Substitutions in an antibody Fv modelled against a Cloacibacterium sigma factor

The starting design was an antibody Fv that sat against a largely helical surface of a sigma-70 family RNA polymerase sigma factor from Cloacibacterium, chiefly through CDR-H3 of its heavy chain (HC) and CDR-L1 of its light chain (LC).

Target sequence: MNFKELISSCLQKNAQSQRELYDYLAPRLFGTCLKYAQNQDDAKDYFQESFILIFKNLHQFNFKSDLFFWAKKITINHCISQLKKNKNLAFTDLETIETHEEINEEEEFSIDQLLKLVQELPTQYKMVFNLYVLDHYSHREIAEMLNISEGTSKSNLSRAKMILKQKITSQQKNTLYYHEK

Starting design: VH: QVQLVQSGAEVKKPGASVKVSCKASGYTDTDYATSWVRQAPGQGIEWMGWIELDSLQLNYAQKVQGRVTMTTDRSTSTAYMDLRSLRSDDTAVYYCARTPAYYYGDFLFTIEIDVWGQGTTVTVSS VL: DVVMTQSPLSLPVTLGQPASISCRSSQSLLLILIRNNRNWFQQRPGQSPRRLIYKVSNLASGVPDRFSGSGSGTDFTLKISRVEAEDVGFYYCMQSLLDRFTFGGGTKVEIK

Folding the sequences together gives this model.
């Protein structure tokens, strides 16, 4: 696919080219919105709004970066903006949580179970987990995006991991207790 | 039978570019990524990145970011790795490898490599 | 940066004797949550790598049952119950860190 010709045609308001760009970006950007939104209705709204922003700003794309990465950043920033606007997010501002992990006697765990639990995290913890672990933003970048301190970003990630570990441990014990083998 | 067949050996000068191809046969491309790794003479294996064939999602290793471009051609079931601004320490055998792809939202993740190509020797010398 | 520490780097063995290769990842917290991301590969002299073990302990098709994989947390092990001449070569562990791979440094297995 020749993105230079495609984007140039989109900027000239060619409807077929705009549809082609949409079809290229839409599945992945909807996935981005599903990852951050609290429910599918919000994800659909954020997705539609993000595309309006992408086309509005398309003239700023400079071809020195990946087109999808550029569009994804717009989408993530929009999701964050909507989540901050629609919720009174309470980020825990605890100083330092030093975690000392005992690695003995680990139970086998499915990735499907982990991903379900990530989606069920409280909004502020899911947001920091997605930004840091899945989307590879630094704590400094997250602090800017969320208007919090780097320390607050670190502590909320630590809490996200703790909640996941506790839920995994609890689910494994419940499964063993009720499982017939 | 699942096979990954790579292009032939290449000799390049520093500052040049190389493009390695990897043609897949014996399976459909749904739910797979193509990983690229390299192995310098007498060294271990270094992961360079992957490209997912359907969504064209990319992930590059930091060491080669900015110098590598991975692409695919679905009509020929062929993946490509283009490495630019070659240096002598880019001398290696380059492998493509099939990687089952899993998704969480737009986040693609991998667990394993199941099939390897035969390798392509790239020599960078003055 | 996550480092996979593989040991030993060189493993001279006597035919028919057991062999053991271990790997340890510096990424402990995420590894505790995910176990099925552990893999082992064999690279015979002059050949490309081939899959031995995937998803913790599954033997790949065509791999003899003298090979086994085990481990938990940050540590995992490849065992060969009785080494045969065809087992000469390099062995690599690999861990997926969700969206990228990290390989161990390799172990050269050779016959004494």
């Amino acid at each position: 696919m020749n993105f230079k010709e495609l984007i140039s045609s989109c900027l000239q308001k060619n409807a077929q080219s705009q549809r082609e760009l949409y079809d290229y970006l839409a599945p992945r950007l909807f996935g981005t919105c599903l990852k951050y939104a609290q429910n599918q209705d919000d994800a659909k709204d954020y997705f539609q709004e993000s595309f309006i922003l992408i086309f509005k700003n398309l003239h700023q794309f400079n071809f020195k970066s990946d087109l999808f990465f550029w569009a994804k950043k717009i989408t993530i920033n929009h999701c964050i903006s909507q989540l901050k606007k629609n919720k009174n997010l309470a980020f825990t501002d605890l100083e330092t949580i030093e975690t000392h992990e005992e690695i003995n006697e680990e139970e086998e765990f499915s990735i499907d179970q982990l991903l379900k639990l990530v989606q069920e995290l409280p909004t502020q913890y899911k947001m920091v987990f997605n930004l840091y672990v899945l989307d590879h933003y630094s704590h400094r970048e997250i602090a800017e995006m969320l208007n919090i301190s780097e320390g607050t970003s670190k502590s909320n990630l630590s809490r996200a991991k703790m909640i996941l570990k506790q839920k995994i441990t609890s689910q494994q014990k419940n499964t063993l207790y009720y499982h017939e083998k | 039978q699942v096979q990954l067949v790579q292009s032939g050996a290449e000799v390049k000068k520093p500052g040049a570019s190389v493009k390695v191809s990897c043609k897949a046969s014996g399976y459909t491309d749904t739910d797979y990524a193509t990983s690229w790794v390299r192995q310098a003479p007498g060294q271990g294996i270094e992961w360079m990145g992957w490209i997912e064939l359907d969504s064209l999602q990319l992930n590059y290793a930091q060491k080669v970011q900015g110098r590598v471009t991975m692409t695919t051609d679905r009509s020929t079931s062929t993946a490509y790795m283009d490495l630019r601004s070659l240096r002598s320490d880019d001398t290696a055998v380059y492998y493509c490898a099939r990687t089952p792809a899993y998704y969480y939202g737009d986040f693609l993740f991998t667990i394993e490599i199941d099939v390897w190509g035969q390798g392509t020797t790239v020599t960078v010398s003055s | 940066d996550v480092v996979m520490t593989q040991s030993p780097l060189s493993l001279p063995v006597t035919l028919g004797q057991p062999a053991s290769i271990s790997c340890r990842s510096s990424q402990s917290l995420l590894l505790i949550l995910i176990r099925n991301n552990r893999n082992w590969f064999q690279q015979r002299p002059g050949q490309s790598p081939r899959r031995l073990i995937y998803k913790v302990s599954n033997l790949a098709s065509g791999v003899p049952d003298r090979f086994s994989g085990s481990g938990s947390g940050t540590d995992f092990t490849l065992k060969i119950s009785r080494v045969e001449a065809e087992d000469v070569g390099f062995y690599y562990c690999m861990q997926s860190l969700l969206d990228r791979f990290t390989f161990g440094g390799g172990t050269k297995v050779e016959i004494k």

Numbering is sequential along each chain, not by an antibody scheme; binder residues carry HC or LC, and unprefixed residues are the target's. In CDR-H3, HC Tyr104, HC Phe107 and HC Phe109 lay on a nonpolar patch comprising Ile111, Leu115, Val118 and Leu134, while HC Asp106 faced Lys35 and Lys72. CDR-H2 touched Arg28, and CDR-L1 reached Glu108, Ile111 and Leu114. All structures and outcomes here were computed, and none was confirmed by experiment. Each round modified the baseline, the best design up to that point.

1. HC D106P presumably made the binder inferior to the baseline in predicted binding. The aspartate had formed salt bridges with Lys35 and Lys72 and hydrogen bonds with Thr32 and the Gly31 backbone. The variant could not be placed reliably, but proline lacks both a charge and a backbone NH, so it probably forfeited much of this network.

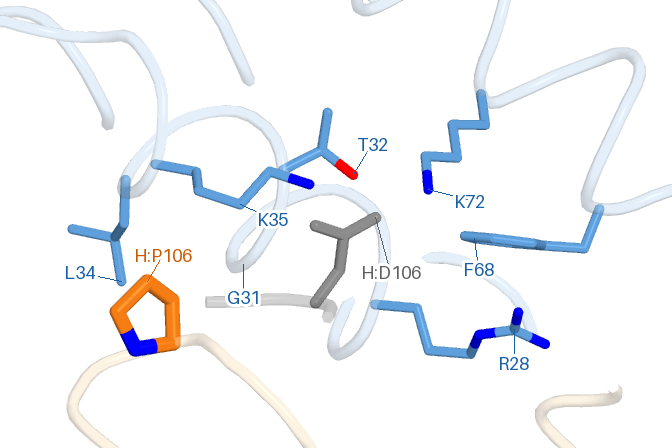
HC D106P overlaid on the earlier pose near target Gly31, Thr32, Lys35 and Lys72, with the old side chain gray, the new one orange and target residues blue. Here and below, any dashes link polar atoms that lie close in one sampled model; the text counts only contacts that most of the models share.

2. According to the model, HC F107H increased binding. Phenylalanine had only rested on Leu134; histidine kept that contact and added hydrogen bonds to Lys35 and Asp135, suggesting that a small polar ring suited this charged edge of the patch. The pose also shifted: HC Tyr102 met Ile111 and Asp112, HC Tyr104 bonded to Asn130, and LC Asp99 lost its bond to His136. The variant became the baseline.

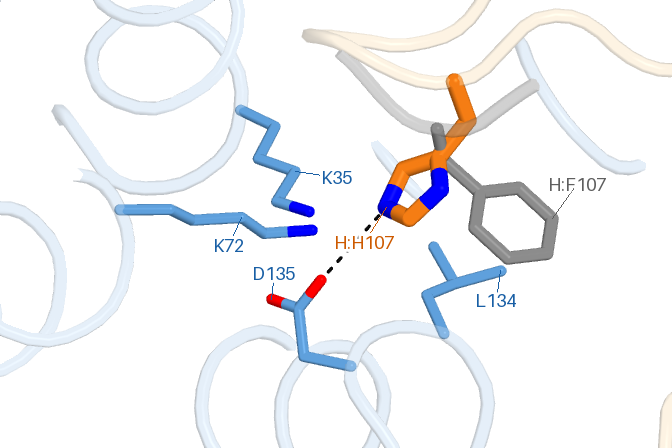
HC F107H beside target Lys35, Leu134 and Asp135.

3. Predicted binding with HC Y102R + LC N36W worsened sharply. HC Tyr102 had lain against Ile111 and Asp112, while LC Asn36 had touched Ser110 and hydrogen-bonded to the backbone of target Phe109. No dependable pose emerged, and the effects of losing the ring and enlarging the small amide could not be separated.

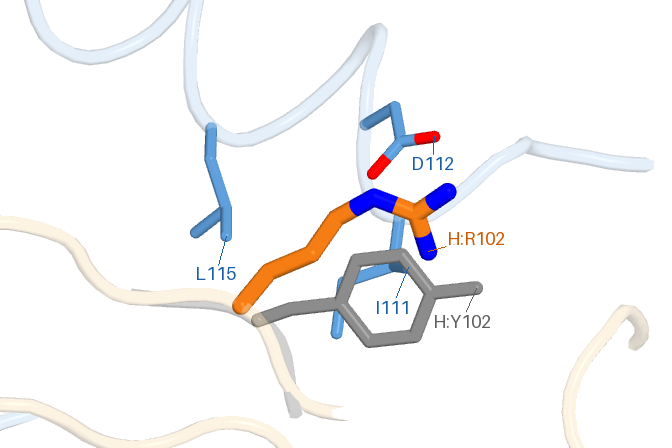
HC Y102R overlaid on the earlier pose near target Ile111, Asp112 and Leu115.

4. The computed interface with HC F109N was far poorer than that of the baseline. The phenyl ring had covered Leu115 and Leu134. Although the variant's placement was uncertain, a short polar amide would plausibly leave those leucines poorly buried.

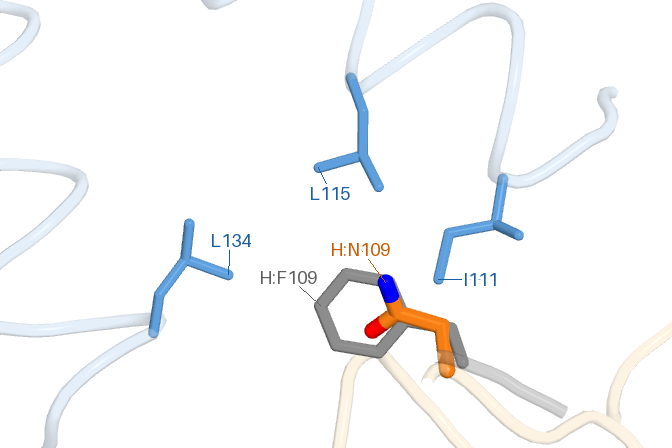
HC F109N with target Ile111, Leu115 and Leu134.

5. Under HC Y102E + HC Y104S, the expected affinity fell steeply, and the model found no convincing arrangement. Besides the contacts of HC Tyr102, the pair gave up the ring of HC Tyr104, which had spanned Lys35, Leu115, Val118 and Leu134 and hydrogen-bonded to Gln119 and Asn130. This round alone could not apportion the loss.

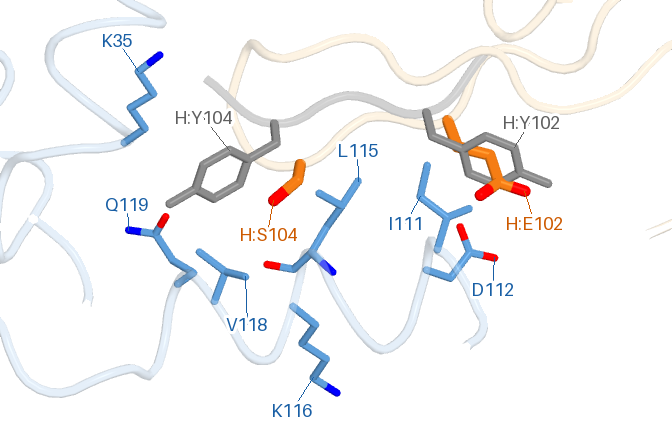
HC Y102E + HC Y104S overlaid on the earlier pose near target Ile111, Asp112, Leu115 and Gln119.

6. Relative to the baseline, HC Y104H seemed to disfavor the modelled complex strongly. Histidine retained a ring, but a smaller, more polar one that perhaps could not both cover Leu115 and Leu134 and reach Gln119 and Asn130. Its own contacts remained unresolved.

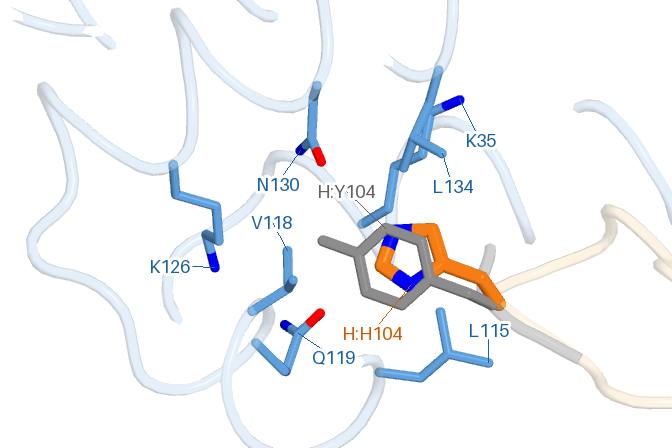
HC Y104H overlaid on the earlier pose near target Leu115, Gln119, Asn130 and Leu134.

7. HC H107Y was predicted to make the binder far inferior to the baseline, with no trustworthy pose. Tyrosine can form hydrogen bonds, but its hydroxyl projects well beyond the histidine nitrogens that had engaged Lys35 and Asp135. Since phenylalanine had been accommodated here, the extra length may have been the obstacle.

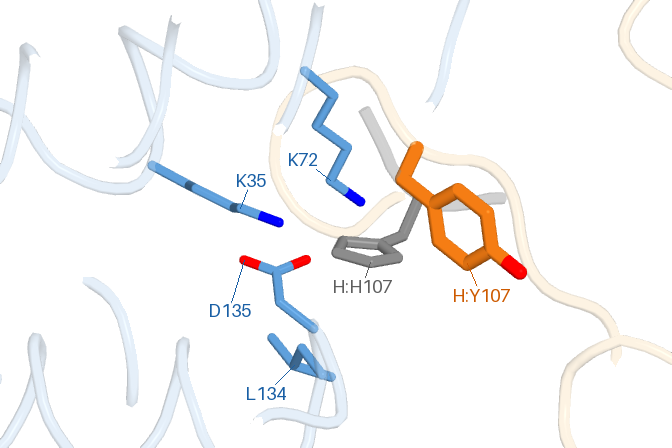
HC H107Y overlaid on the earlier pose near target Lys35, Leu134 and Asp135.

8. In the model, HC Y104S decreased binding greatly and left the pose undetermined. Serine kept a hydroxyl, but without the ring that had buried Leu115, Val118 and Leu134 and carried that hydroxyl outward. This substitution alone was therefore enough for a loss like that of round 5.

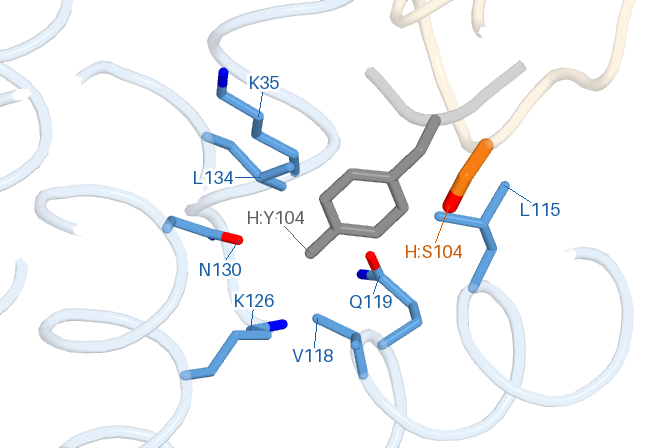
HC Y104S overlaid on the earlier pose near target Leu115, Val118, Gln119 and Leu134.

9. Predicted binding with HC G105Y improved. Glycine had only grazed Gly31, Thr32 and Lys35, whereas tyrosine lay against Gly31, Leu34, Lys35 and Gln119 and hydrogen-bonded to the last, apparently filling unused space. As the pose adjusted, HC Tyr104 surrendered its packing on Lys35, Val118 and Gln119 but gained a bond to the Leu115 backbone. The substitution was carried forward.

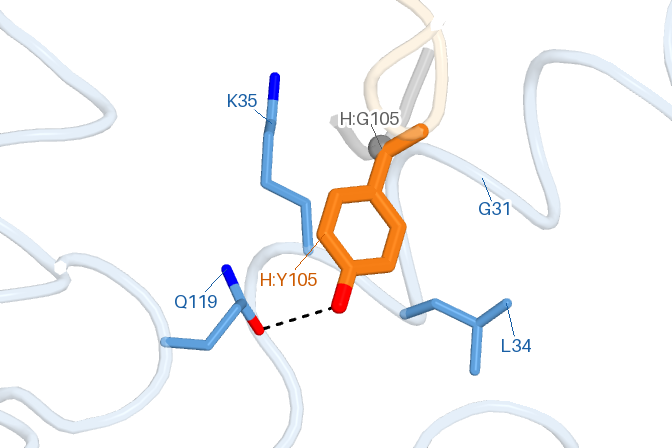
HC G105Y among target Gly31, Leu34, Lys35 and Gln119.

10. The computed interface with HC Y102N was much weaker than that of the baseline, and its geometry unreliable. Tyrosine had packed on Ile111 and Asp112 and by now also hydrogen-bonded to Asp112. Every variant lacking this ring had fared badly, which suggested a role in either target contact or support of the loop.

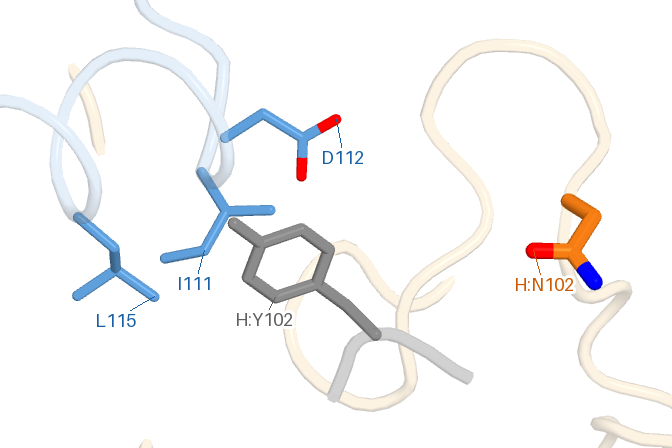
HC Y102N overlaid on the earlier pose near target Ile111, Asp112 and Leu115.

11. Under HC H107R, the expected affinity moved downward. Arginine might have paired with Asp135, but it bonded only to the Leu134 backbone, giving up the histidine's bonds to Lys35 and Asp135. Elsewhere, HC Tyr102 left Ile111 and Asp112, and LC Arg35 gained a backbone bond with target Phe109. As with tyrosine, a longer side chain appeared to fit less well.

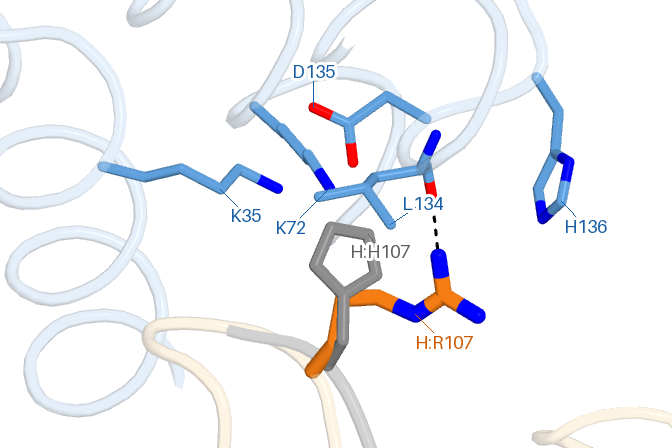
HC H107R beside target Lys35, Leu134 and Asp135.

12. Relative to the baseline, HC D106F seemed strongly to disfavor the predicted complex, and no credible pose was obtained. A bulky neutral ring could not reproduce the bonds to Thr32, Lys35 and Lys72. Together with round 1, this implied that the aspartate's pairing with the lysines outweighed any repulsion from nearby Asp135.

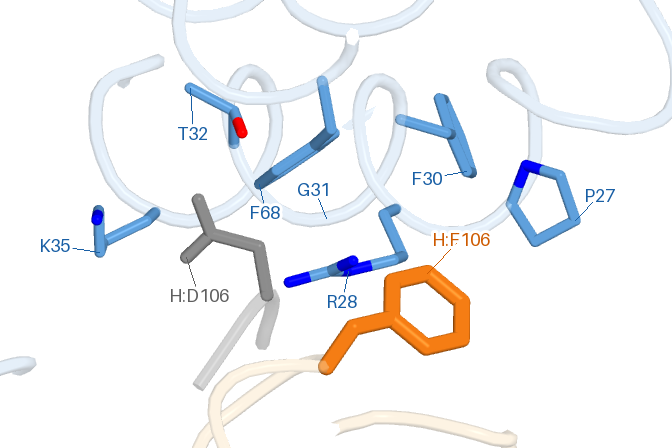
HC D106F overlaid on the earlier pose near target Arg28, Gly31, Thr32 and Lys35.

13. HC Q57W + HC F109Y made the binder superior to the baseline in predicted binding. In CDR-H2, tryptophan lay on Arg28 as glutamine had, offering a broader face that could suit a cation. HC Tyr109 kept an aromatic ring on Leu115 while trading Leu134 for Ile111. LC Arg35 and LC Asn36 gained bonds to the target backbone at Phe109 and Ile111, respectively. HC Tyr102 lost its packing on Ile111 and Asp112, so those contacts did not fully explain round 10. Both substitutions were retained, though neither could be credited separately.

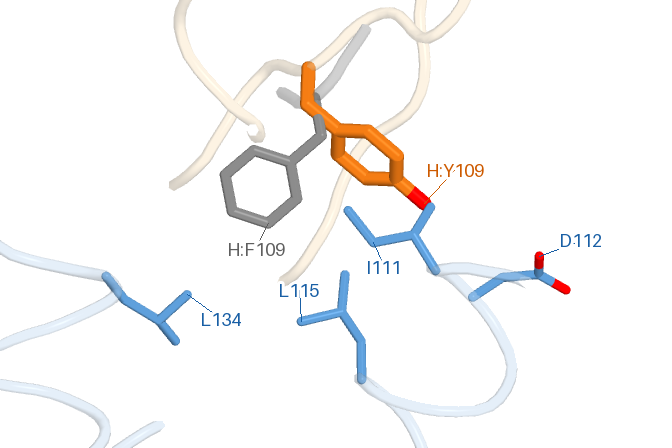
HC F109Y with target Ile111, Leu115 and Leu134.

14. According to the model, HC Y104D reduced binding severely, leaving no well-defined pose. Tyrosine had covered Leu115 and Leu134 and bonded to Gln119 and the Leu115 backbone. Aspartate, short and charged, was probably unable to bury the leucines, in keeping with the serine and histidine results.

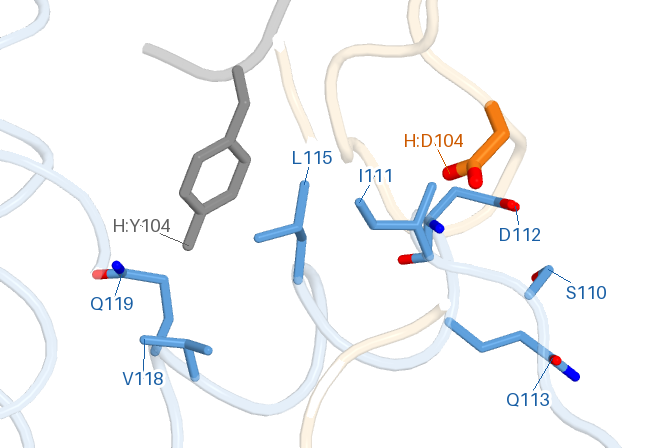
HC Y104D overlaid on the earlier pose near target Leu115, Val118 and Gln119.

The best design was that of round 13, carrying HC Q57W + HC G105Y + HC F107H + HC F109Y. Its interface was modelled with confidence, and its predicted binding far exceeded that of the starting design.

Final design: VH: QVQLVQSGAEVKKPGASVKVSCKASGYTDTDYATSWVRQAPGQGIEWMGWIELDSLWLNYAQKVQGRVTMTTDRSTSTAYMDLRSLRSDDTAVYYCARTPAYYYYDHLYTIEIDVWGQGTTVTVSS VL: DVVMTQSPLSLPVTLGQPASISCRSSQSLLLILIRNNRNWFQQRPGQSPRRLIYKVSNLASGVPDRFSGSGSGTDFTLKISRVEAEDVGFYYCMQSLLDRFTFGGGTKVEIK

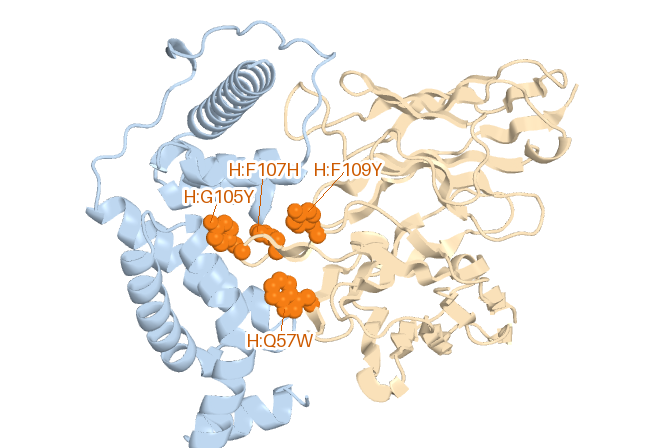
The whole final complex, with the target pale blue, the binder pale orange and side chains differing from the start as orange spheres.

The predictions favored large aromatic side chains over the target's nonpolar patch and compact polar ones along its charged edge. The patch called for tyrosine at HC 104, on Leu115 and Leu134, and phenylalanine or tyrosine at HC 109, while tyrosine at HC 105 filled the space by Gly31 and Leu34. The edge favored aspartate at HC 106, facing Lys35 and Lys72, and histidine at HC 107, between Lys35 and Asp135. Tyrosine at HC 102 appeared worth keeping, for less clear reasons. Tryptophan at HC 57 was supported only as part of a pair, and the CDR-L1 contacts from Glu108 to Leu114 went largely untested. The predictions argued against smaller or more polar replacements at HC 102, 104 and 109, proline or phenylalanine at HC 106, and long side chains at HC 107.